# Side-chain swaps in a nanobody designed against a DUF1654 domain-containing protein

The target was a DUF1654 domain-containing protein from the Pseudomonas syringae group.

Target sequence: MSEVQHGQVSSPYQSLAQRIQRVITSPAAQSARSAYLYRAPEESEHLWDVLIDELGEAESVRTQALECGGVRVTWDPPSAD

Starting nanobody binder, numbered sequentially along the chain: QVQLVESGGGLVQAGGSLRLSCAASGFTSNVWRMEWYRQAPGKEREAVAYISSSGHGTRYADSVKGRFTISRDNAKNTVYLQMNSLKPEDTAVYYCNVREGIFGVDLNEYWGQGTQVTVSA

Predicted structure:
């Protein structure tokens, strides 16, 4: 049985969102300005859909569904301003 | 200090209508999303309706499409669920859920205490 780490238990939303953040903010993804996201079978399809929708609402972020059920996320370079 | 205040539940006959409200306060982020979930006795909690922070994105469970409408009033930080043509199978405790968006730092998620909706035949 997993123990609580550092005093907080992640909710299914928080766990999924954090995992997506880690992929997108990784050095490899930031350098490529793209990432591939895949839903694990135990992760909520509903939460996945809403989180992907939210990514696509950000300006310059594009999402593309893949045949395998994954999602490719791409974005423009950071603003020079 | 995040606070959620749910209201609008009650007892209603099949075919009737109810409007649920969830007023949210205490967010430090300008971007928040809201969902309604429900849990009937002996069943798992299920998502009912979702509305994006912009209000442009909505999603509904298939079982409520065409009968329920989610909306929001950003001036009051309040989300509503208009429930029409209610059926006995809609009987459940309805929970308000609020989440910081994917670009948030802490990705906090908050739940209300729930409001009972009972639909009699």
């Amino acid at each position: 049985m997993s123990e609580v780490q550092h005093g907080q238990v992640s909710s299914p939303y928080q766990s999924l969102a954090q995992r997506i953040q880690r992929v997108i903010t990784s050095p490899a993804a930031q350098s490529a300005r793209s990432a591939y996201l895949y839903r694990a079978p135990e992760e909520s399809e509903h939460l996945w859909d809403v989180l992907i929708d939210e990514l696509g609402e950000a300006e310059s972020v594009r999402t593309q569904a893949l045949e395998c059920g994954g999602v490719r996320v791409t974005w423009d370079p950071p603003s020079a301003d | 200090q995040v606070q959620l205040v749910e209201s609008g539940g009650g007892l209603v006959q099949a075919g009737g209508s109810l409007r649920l409200s969830c007023a949210a306060s205490g967010f430090t982020s300008n971007v928040w999303r809201m969902e309604w979930y429900r849990q009937a006795p002996g069943k798992e909690r299920e998502a009912v309706a979702y509305i994006s922070s912009s209000g442009h994105g909505t999603r509904y469970a298939d079982s409520v499409k065409g009968r329920f409408t989610i909306s929001r009033d950003n001036a009051k930080n309040t989300v509503y669920l208009q429930m029409n043509s209610l059926k006995p199978e809609d009987t459940a405790v309805y929970y308000c859920n609020v989440r910081e968006g994917i670009f948030g730092v802490d990705l906090n998620e908050y739940w209300g205490q729930g409001t009972q909706v009972t639909v009699s035949a």

All structures were computed, and every binding outcome was a prediction drawn from their interfaces rather than a measurement.

## Trial 1

The predicted binding call for Y50->F/G101->N/L107->V was a large loss. In the starting design, binder Y50 in CDR2 lay against target V50. In CDR3, G101 grazed target Y13 and E54, and L107 covered target A17, Q18 and Q21. The variant could not be placed reliably, so no single swap could be blamed, and the starting design remained the running best.

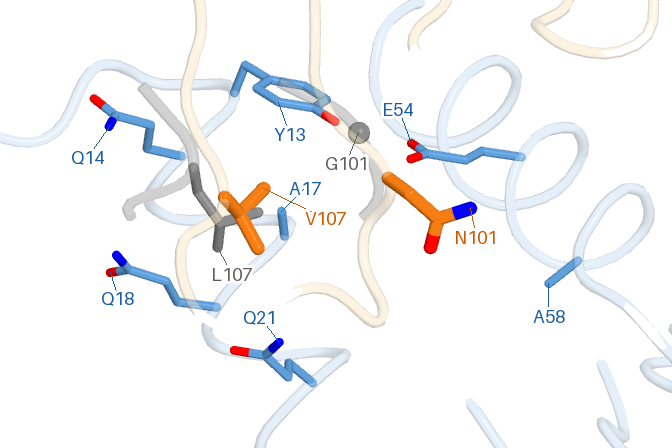
L107->V and G101->N near target Y13, A17, Q18, Q21 and E54, with old side chains gray, new ones orange and target residues blue. These views use one predicted model apiece and draw its polar contacts as dashes; the discussion ignores those that don't recur across predictions.

## Trial 2

S54->K/G101->N/I102->L probably left the binder binding less tightly, by prediction, and was dropped. Binder S54 had only brushed target E57, whereas I102 had nestled among target A17, I20, Q21, L51, E54 and L55. Leucine is similarly hydrophobic but branches differently and may have fitted poorly, although no dependable pose emerged to show this.

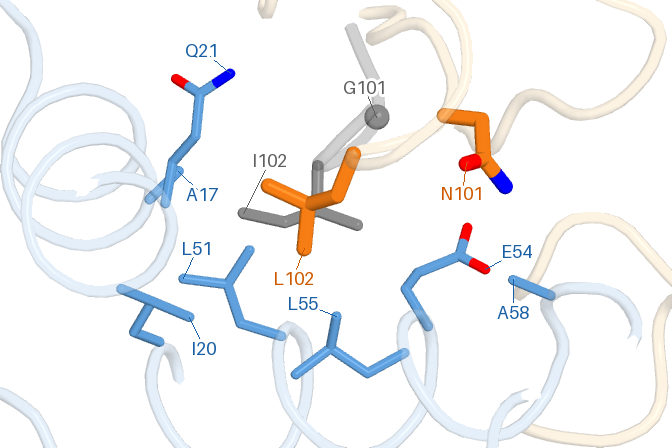
I102->L and G101->N near target A17, I20, Q21, L51, E54 and L55.

## Trial 3

Under A47->G/R99->Q/L107->S, interaction with the target was predicted to be strongly disfavoured. Binder framework residue A47 had rested on target H46, R99 in CDR3 on target Y13, and L107 on the helix bearing target A17. Each replacement offered less surface for packing, a plausible cost, but the variant's position was uncertain and it was discarded.

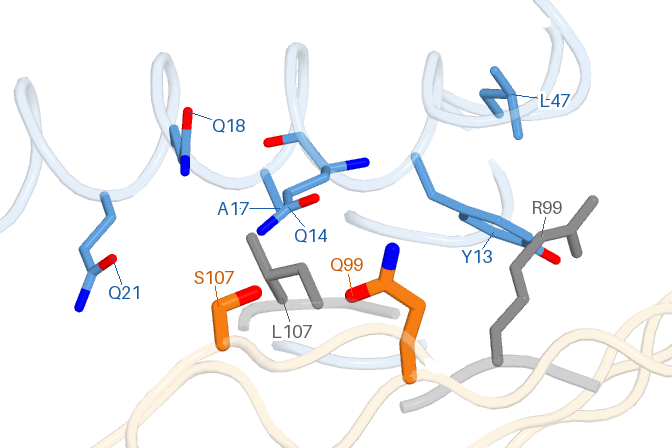
L107->S and R99->Q near target Y13, A17, Q18 and Q21.

## Trial 4

Carrying Y50->F/S54->R/E109->D, the binder was severely impaired in predicted binding relative to the running best. Binder E109 had hydrogen-bonded to target loop residue S11, which the shorter aspartate might not reach. Position 50 lost its hydroxyl beside target V50, and position 54 gained a positive charge near target E57. With no reliable pose to separate these effects, none was kept.

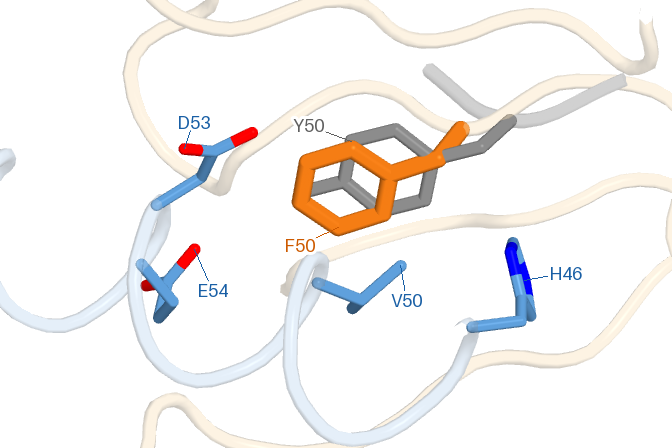
Y50->F near target H46, V50, D53 and E54.

## Trial 5

Predicted binding after Y50->G/G101->L/G104->R was worse than that of the running best, which was retained. Glycine at binder position 50 gave up the contact with target V50, while R104 preserved the backbone hydrogen bond to target Q21. The new L101 pressed against target E54, and neighbouring I102 lost both its packing and its backbone hydrogen bond there, suggesting that leucine crowded the loop. Elsewhere, binder S52 gained packing on target E57 and E35 lost packing on target H46.

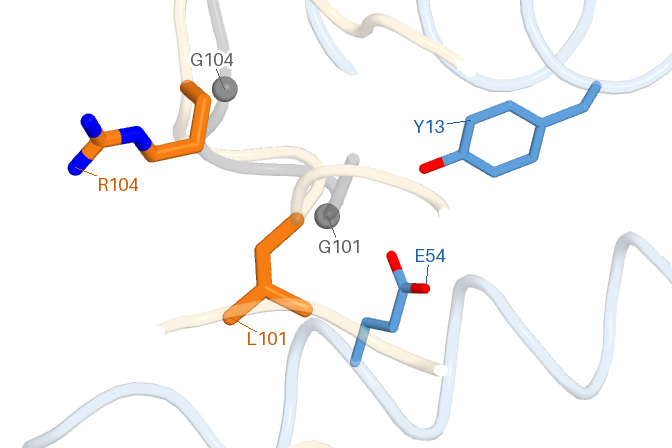
G101->L and G104->R with target Y13 and E54.

## Trial 6

The computed binding call for Y50->F/S53->G/N108->P was a large loss. Binder S53 had made no lasting target contact and N108 only skimmed target Q14, but glycine and proline can reshape loops. Y50->F, beside target V50, had now appeared repeatedly in variants lacking a credible pose, though never alone. The swaps were set aside.

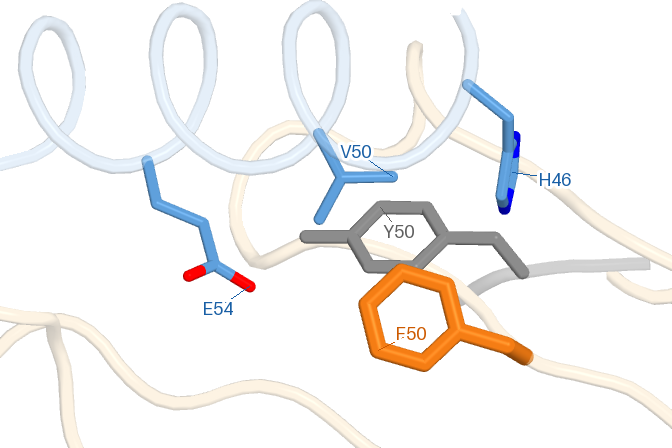
Y50->F near target H46, V50 and E54.

## Trial 7

V31->G/D106->F/L107->N was expected to leave the binder binding far less tightly and was not adopted. Binder V31 in CDR1 had no regular target partner, D106 had hydrogen-bonded through its backbone to target Q14, and L107 had lain across target A17, Q18 and Q21. Trading leucine for a polar amide may have weakened that packing, but the new complex was too uncertain to tell.

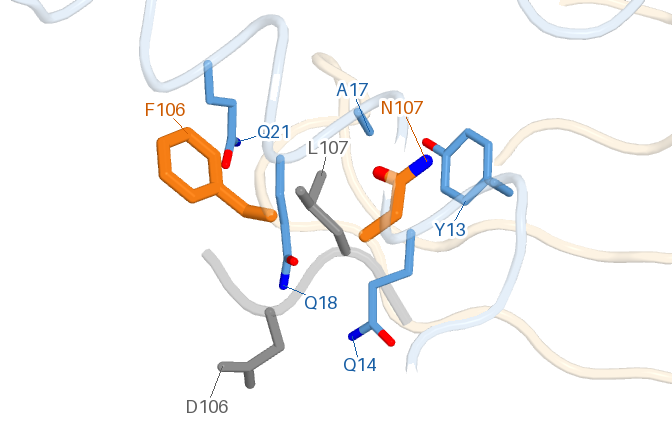
D106->F and L107->N, laid onto the earlier design's pose, near target Q14, A17, Q18 and Q21.

## Trial 8

Under E100->W/I102->G/G104->Q, the modelled interaction was heavily disfavoured, and the running best stood. All these CDR3 positions had formed backbone hydrogen bonds: E100 to target Y13, I102 to target Q21 and E54, and G104 to target Q21. Glycine also removed the side chain lying among target I20, L51 and L55. This was a likely liability, although no trustworthy pose confirmed it.

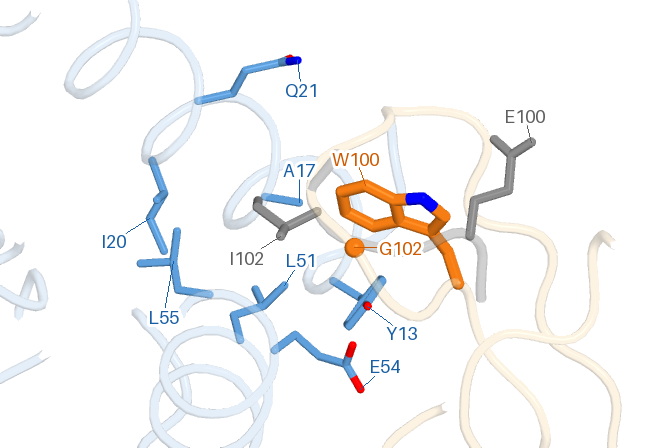
I102->G and E100->W near target Y13, I20, Q21, L51, E54 and L55.

## Trial 9

With S52->T/S53->H/L107->F, the binder was greatly impaired in predicted binding, and the swaps were dropped. Binder S52 in CDR2 had hydrogen-bonded to target E57, and threonine retained a hydroxyl. S53 had no stable partner, and phenylalanine kept position 107 hydrophobic beside target A17. The variant found no convincing placement, and the earlier contacts did not explain why.

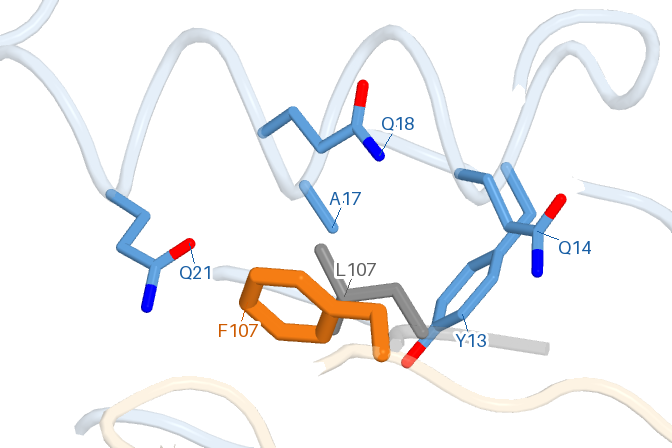
L107->F near target Y13, Q14, A17, Q18 and Q21.

## Trial 10

Computed binding after S52->K/F103->N/L107->T fell below that of the running best, still the starting design. Binder F103 in CDR3 had covered target L55 and A58, and both it and L107 became smaller and more polar. Lysine at position 52 could in principle pair with target E57, but no reliable pose showed whether it did.

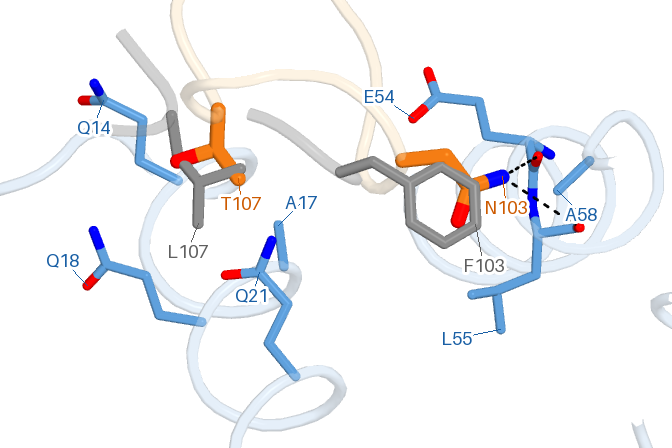
L107->T and F103->N near target A17, Q18, Q21, L55 and A58.

## Trial 11

The predicted binding call for S52->R/F103->K/G104->S was a gain, and this variant became the running best. Where serine had hydrogen-bonded to target E57, binder R52 packed against it and formed salt bridges with target D53 and E57. K103 made only glancing contact with target L55, A58 and nearby residues, and S104 kept the backbone bond to target Q21.

Binder R33 in CDR1 gained a salt bridge to target E57, R99 gained one to target E54, and L107 reached target Y13. Binder R59 lost its salt bridge to target D53, and E35 its packing on target H46. Better charge pairing along the acidic helix probably outweighed the lost packing, although no swap was isolated.

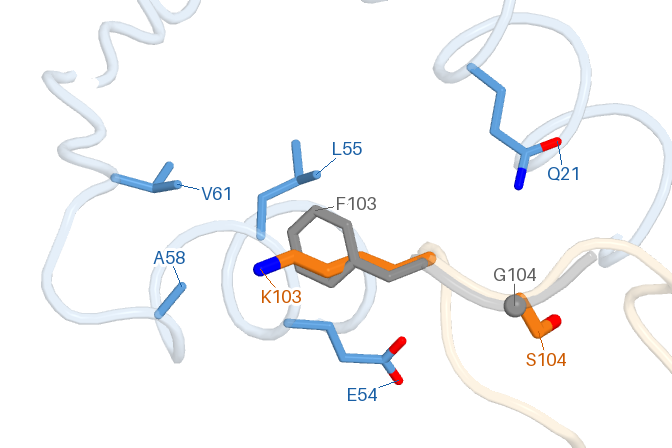
F103->K and G104->S near target Q21, E54, L55, A58 and V61.

## Trial 12

R99->Y/I102->T/L107->N was predicted to leave the binder binding much less tightly, and was not carried forward. Tyrosine could not reproduce the salt bridge from binder R99 to target E54. Threonine brought a hydroxyl to the hydrophobic site beside target I20, L51 and L55, and asparagine replaced the leucine lying on target Y13 and A17. Any of these may have contributed, as the pose was unresolved.

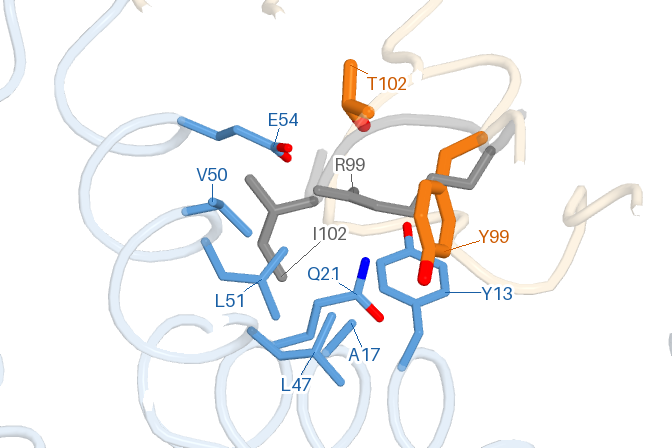
I102->T and R99->Y, laid onto the earlier design's pose, near target Y13, A17, L51 and E54.

## Trial 13

Under A47->Y/Y50->W/K103->Y, interaction with the target was predicted to be favoured, making this the new running best. Binder Y103 restored packing on target L55 and A58 and hydrogen-bonded to the L55 backbone, a pairing suited to a ring tipped with a hydroxyl. Y47 packed on target H46, as alanine had. W50 only lightly touched target H46, V50 and D53, giving up tyrosine's packing on V50 and hydrogen bond to target E54.

Binder R33 gained packing on target V50 and D53 and a salt bridge to D53. Contacts lapsed between binder R59 and target D49 and between binder L107 and target Q21, as did the salt bridge from binder R99 to target E54. Y103 offered the clearest rationale, but the gain belonged to the set.

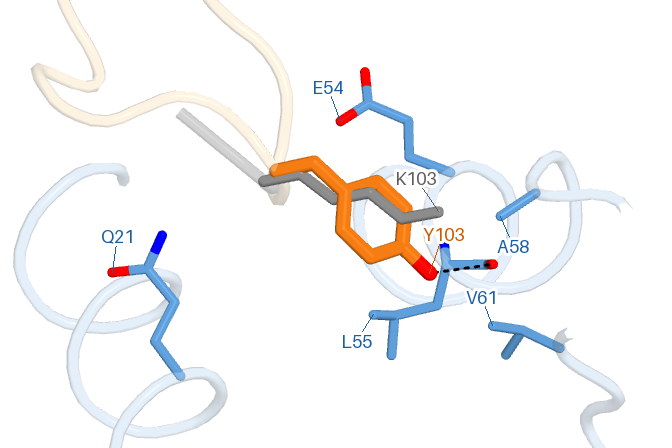
K103->Y near target Q21, E54, L55, A58 and V61.

## Trial 14

Carrying G101->Y/Y103->G/L107->G, the binder was badly impaired in modelled binding relative to the running best, which was kept. The new glycines removed side chains that had covered target L55 and A58 and target Y13, A17 and Q18. Tyrosine added bulk at binder position 101, close to target Y13 and E54. Lost packing and crowding were both plausible, but no dependable pose was obtained.

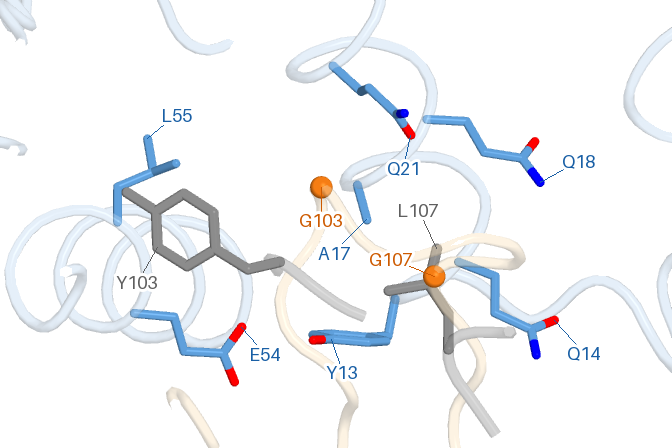
L107->G and Y103->G near target Y13, A17, Q18 and L55.

## Trial 15

Predicted binding after N30->G/R99->P/Y103->F was worse than that of the running best, and the swaps were discarded. Binder position 30 still had no steady target contact, and P99 still met target Y13. F103 retained packing on target L55 and A58 but lacked the hydroxyl for the backbone hydrogen bond. Binder I102 lost its packing on target A17 and its backbone bond to target E54, and R33 stopped packing on E54. The missing hydroxyl, or a loop shifted by proline, could have been responsible.

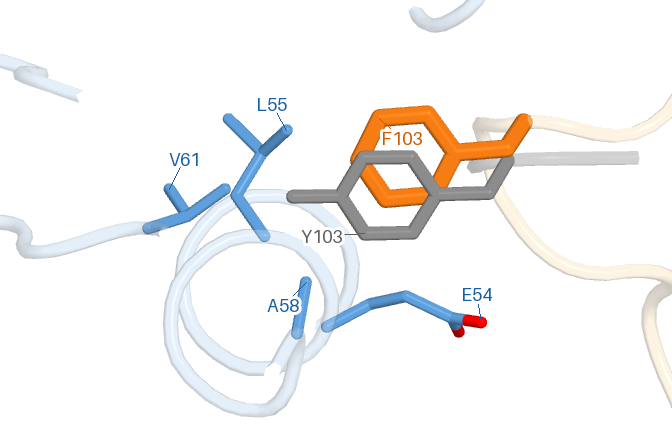
Y103->F near target E54, L55, A58 and V61.

## Trial 16

The computed binding call for Y47->F/W50->F/I102->V was a large loss, leaving the running best unchanged. Binder F47 still lay on target H46, and F50 packed on target V50. V102 kept the backbone hydrogen bonds and the packing on target L51, E54 and L55, but no longer packed on target A17, I20 or Q21. The shorter side chain apparently failed to span both helices, although phenylalanine at position 50 had also accompanied earlier losses.

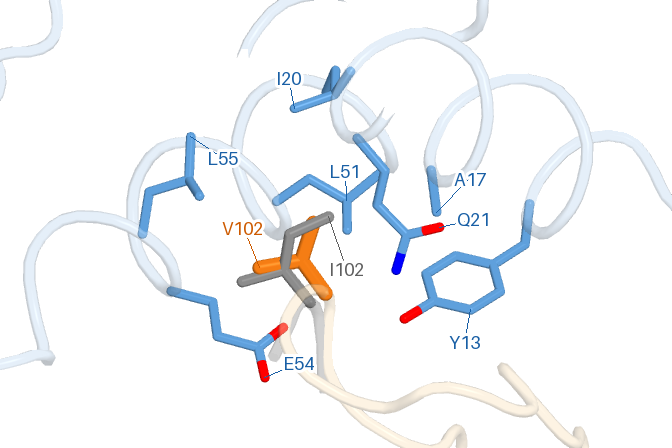
I102->V near target A17, I20, Q21, L51, E54 and L55.

## Trial 17

Y47->W/D106->S/L107->Y was expected to leave the binder binding about as tightly as the running best, which it did not replace. Binder W47 maintained packing on target H46, and S106 grazed target Q14 as aspartate had. Y107 covered target Y13, Q14, A17 and Q18, but the backbone bond from position 107 to Q14 disappeared, as did that from binder S104 to target Q21. Broader packing may have offset those losses.

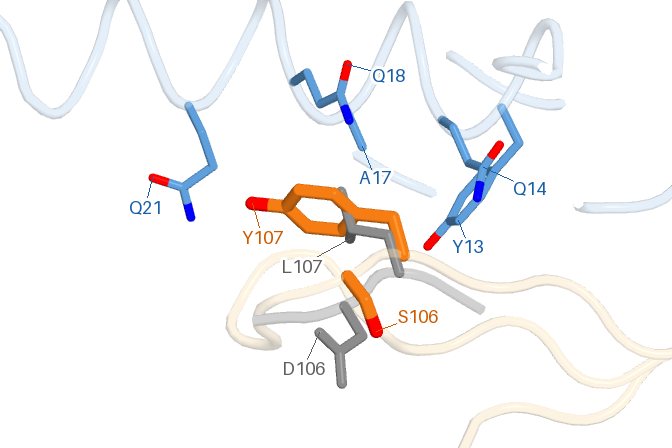
L107->Y and D106->S near target Y13, Q14, A17, Q18 and Q21.

## Trial 18

Under R99->Q/G101->A/L107->F, interaction was predicted to be strongly disfavoured, and the variant was dropped. Binder R99 and L107 had both packed on target Y13, which G101 had brushed along with target E54. No reliable pose remained. Since tyrosine had been accommodated at position 107, ring size alone seemed an unlikely cause, and the lost arginine or added methyl may have mattered more.

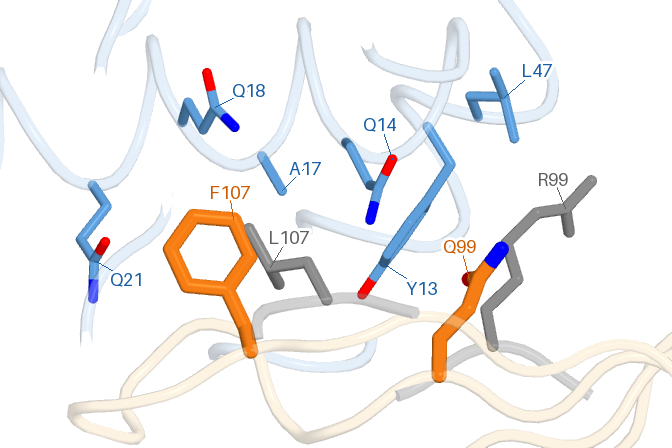
L107->F and R99->Q near target Y13, Q14, A17 and Q18.

## Final design and target preferences

The overall best came from trial 13 and differed from the start by A47->Y/Y50->W/S52->R/F103->Y/G104->S. Its predicted binding was far better than that of the starting design, with moderate confidence in the modelled interface.

Final sequence: QVQLVESGGGLVQAGGSLRLSCAASGFTSNVWRMEWYRQAPGKEREYVAWIRSSGHGTRYADSVKGRFTISRDNAKNTVYLQMNSLKPEDTAVYYCNVREGIYSVDLNEYWGQGTQVTVSA

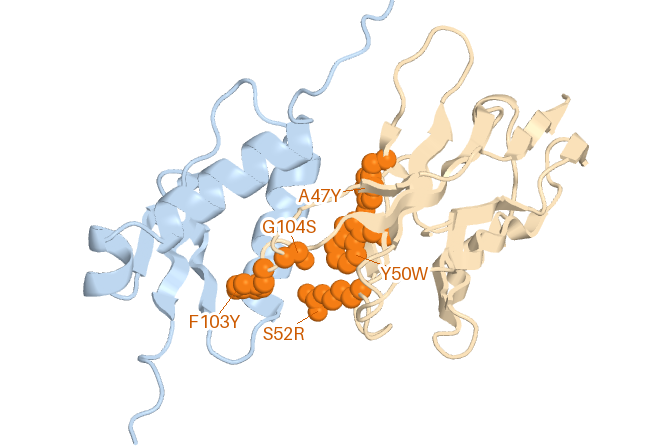
The whole final complex, with the target pale blue, the binder pale orange and side chains that differ from the start as orange spheres.

The predictions favoured a CDR3 that bridged the target's helices. Isoleucine at binder position 102 reached target A17, I20, L51 and L55 while its backbone bonded to target Q21 and E54. Tyrosine at 103 combined packing on target L55 and A58 with a hydrogen bond. Leucine, or possibly tyrosine, at 107 covered target Y13, A17 and Q18, and small residues at 101 and 104, glycine and serine respectively, appeared to suit the loop.

Around this core, the models favoured arginines at binder positions 33 and 52 facing acidic target D53, E54 and E57. Target H46 accepted an aromatic neighbour at binder position 47 and hydrogen-bonded to binder E35 and Y37. Binder R99, E100 and E109 engaged target Y13, with E109 also bonding to target S11.

Predicted losses accompanied every replacement of binder G101, I102 or R99, every smaller residue at 107, and phenylalanine at 50 or 107. Because swaps were always combined, these patterns marked changes to avoid first, without establishing the effect of any one alone.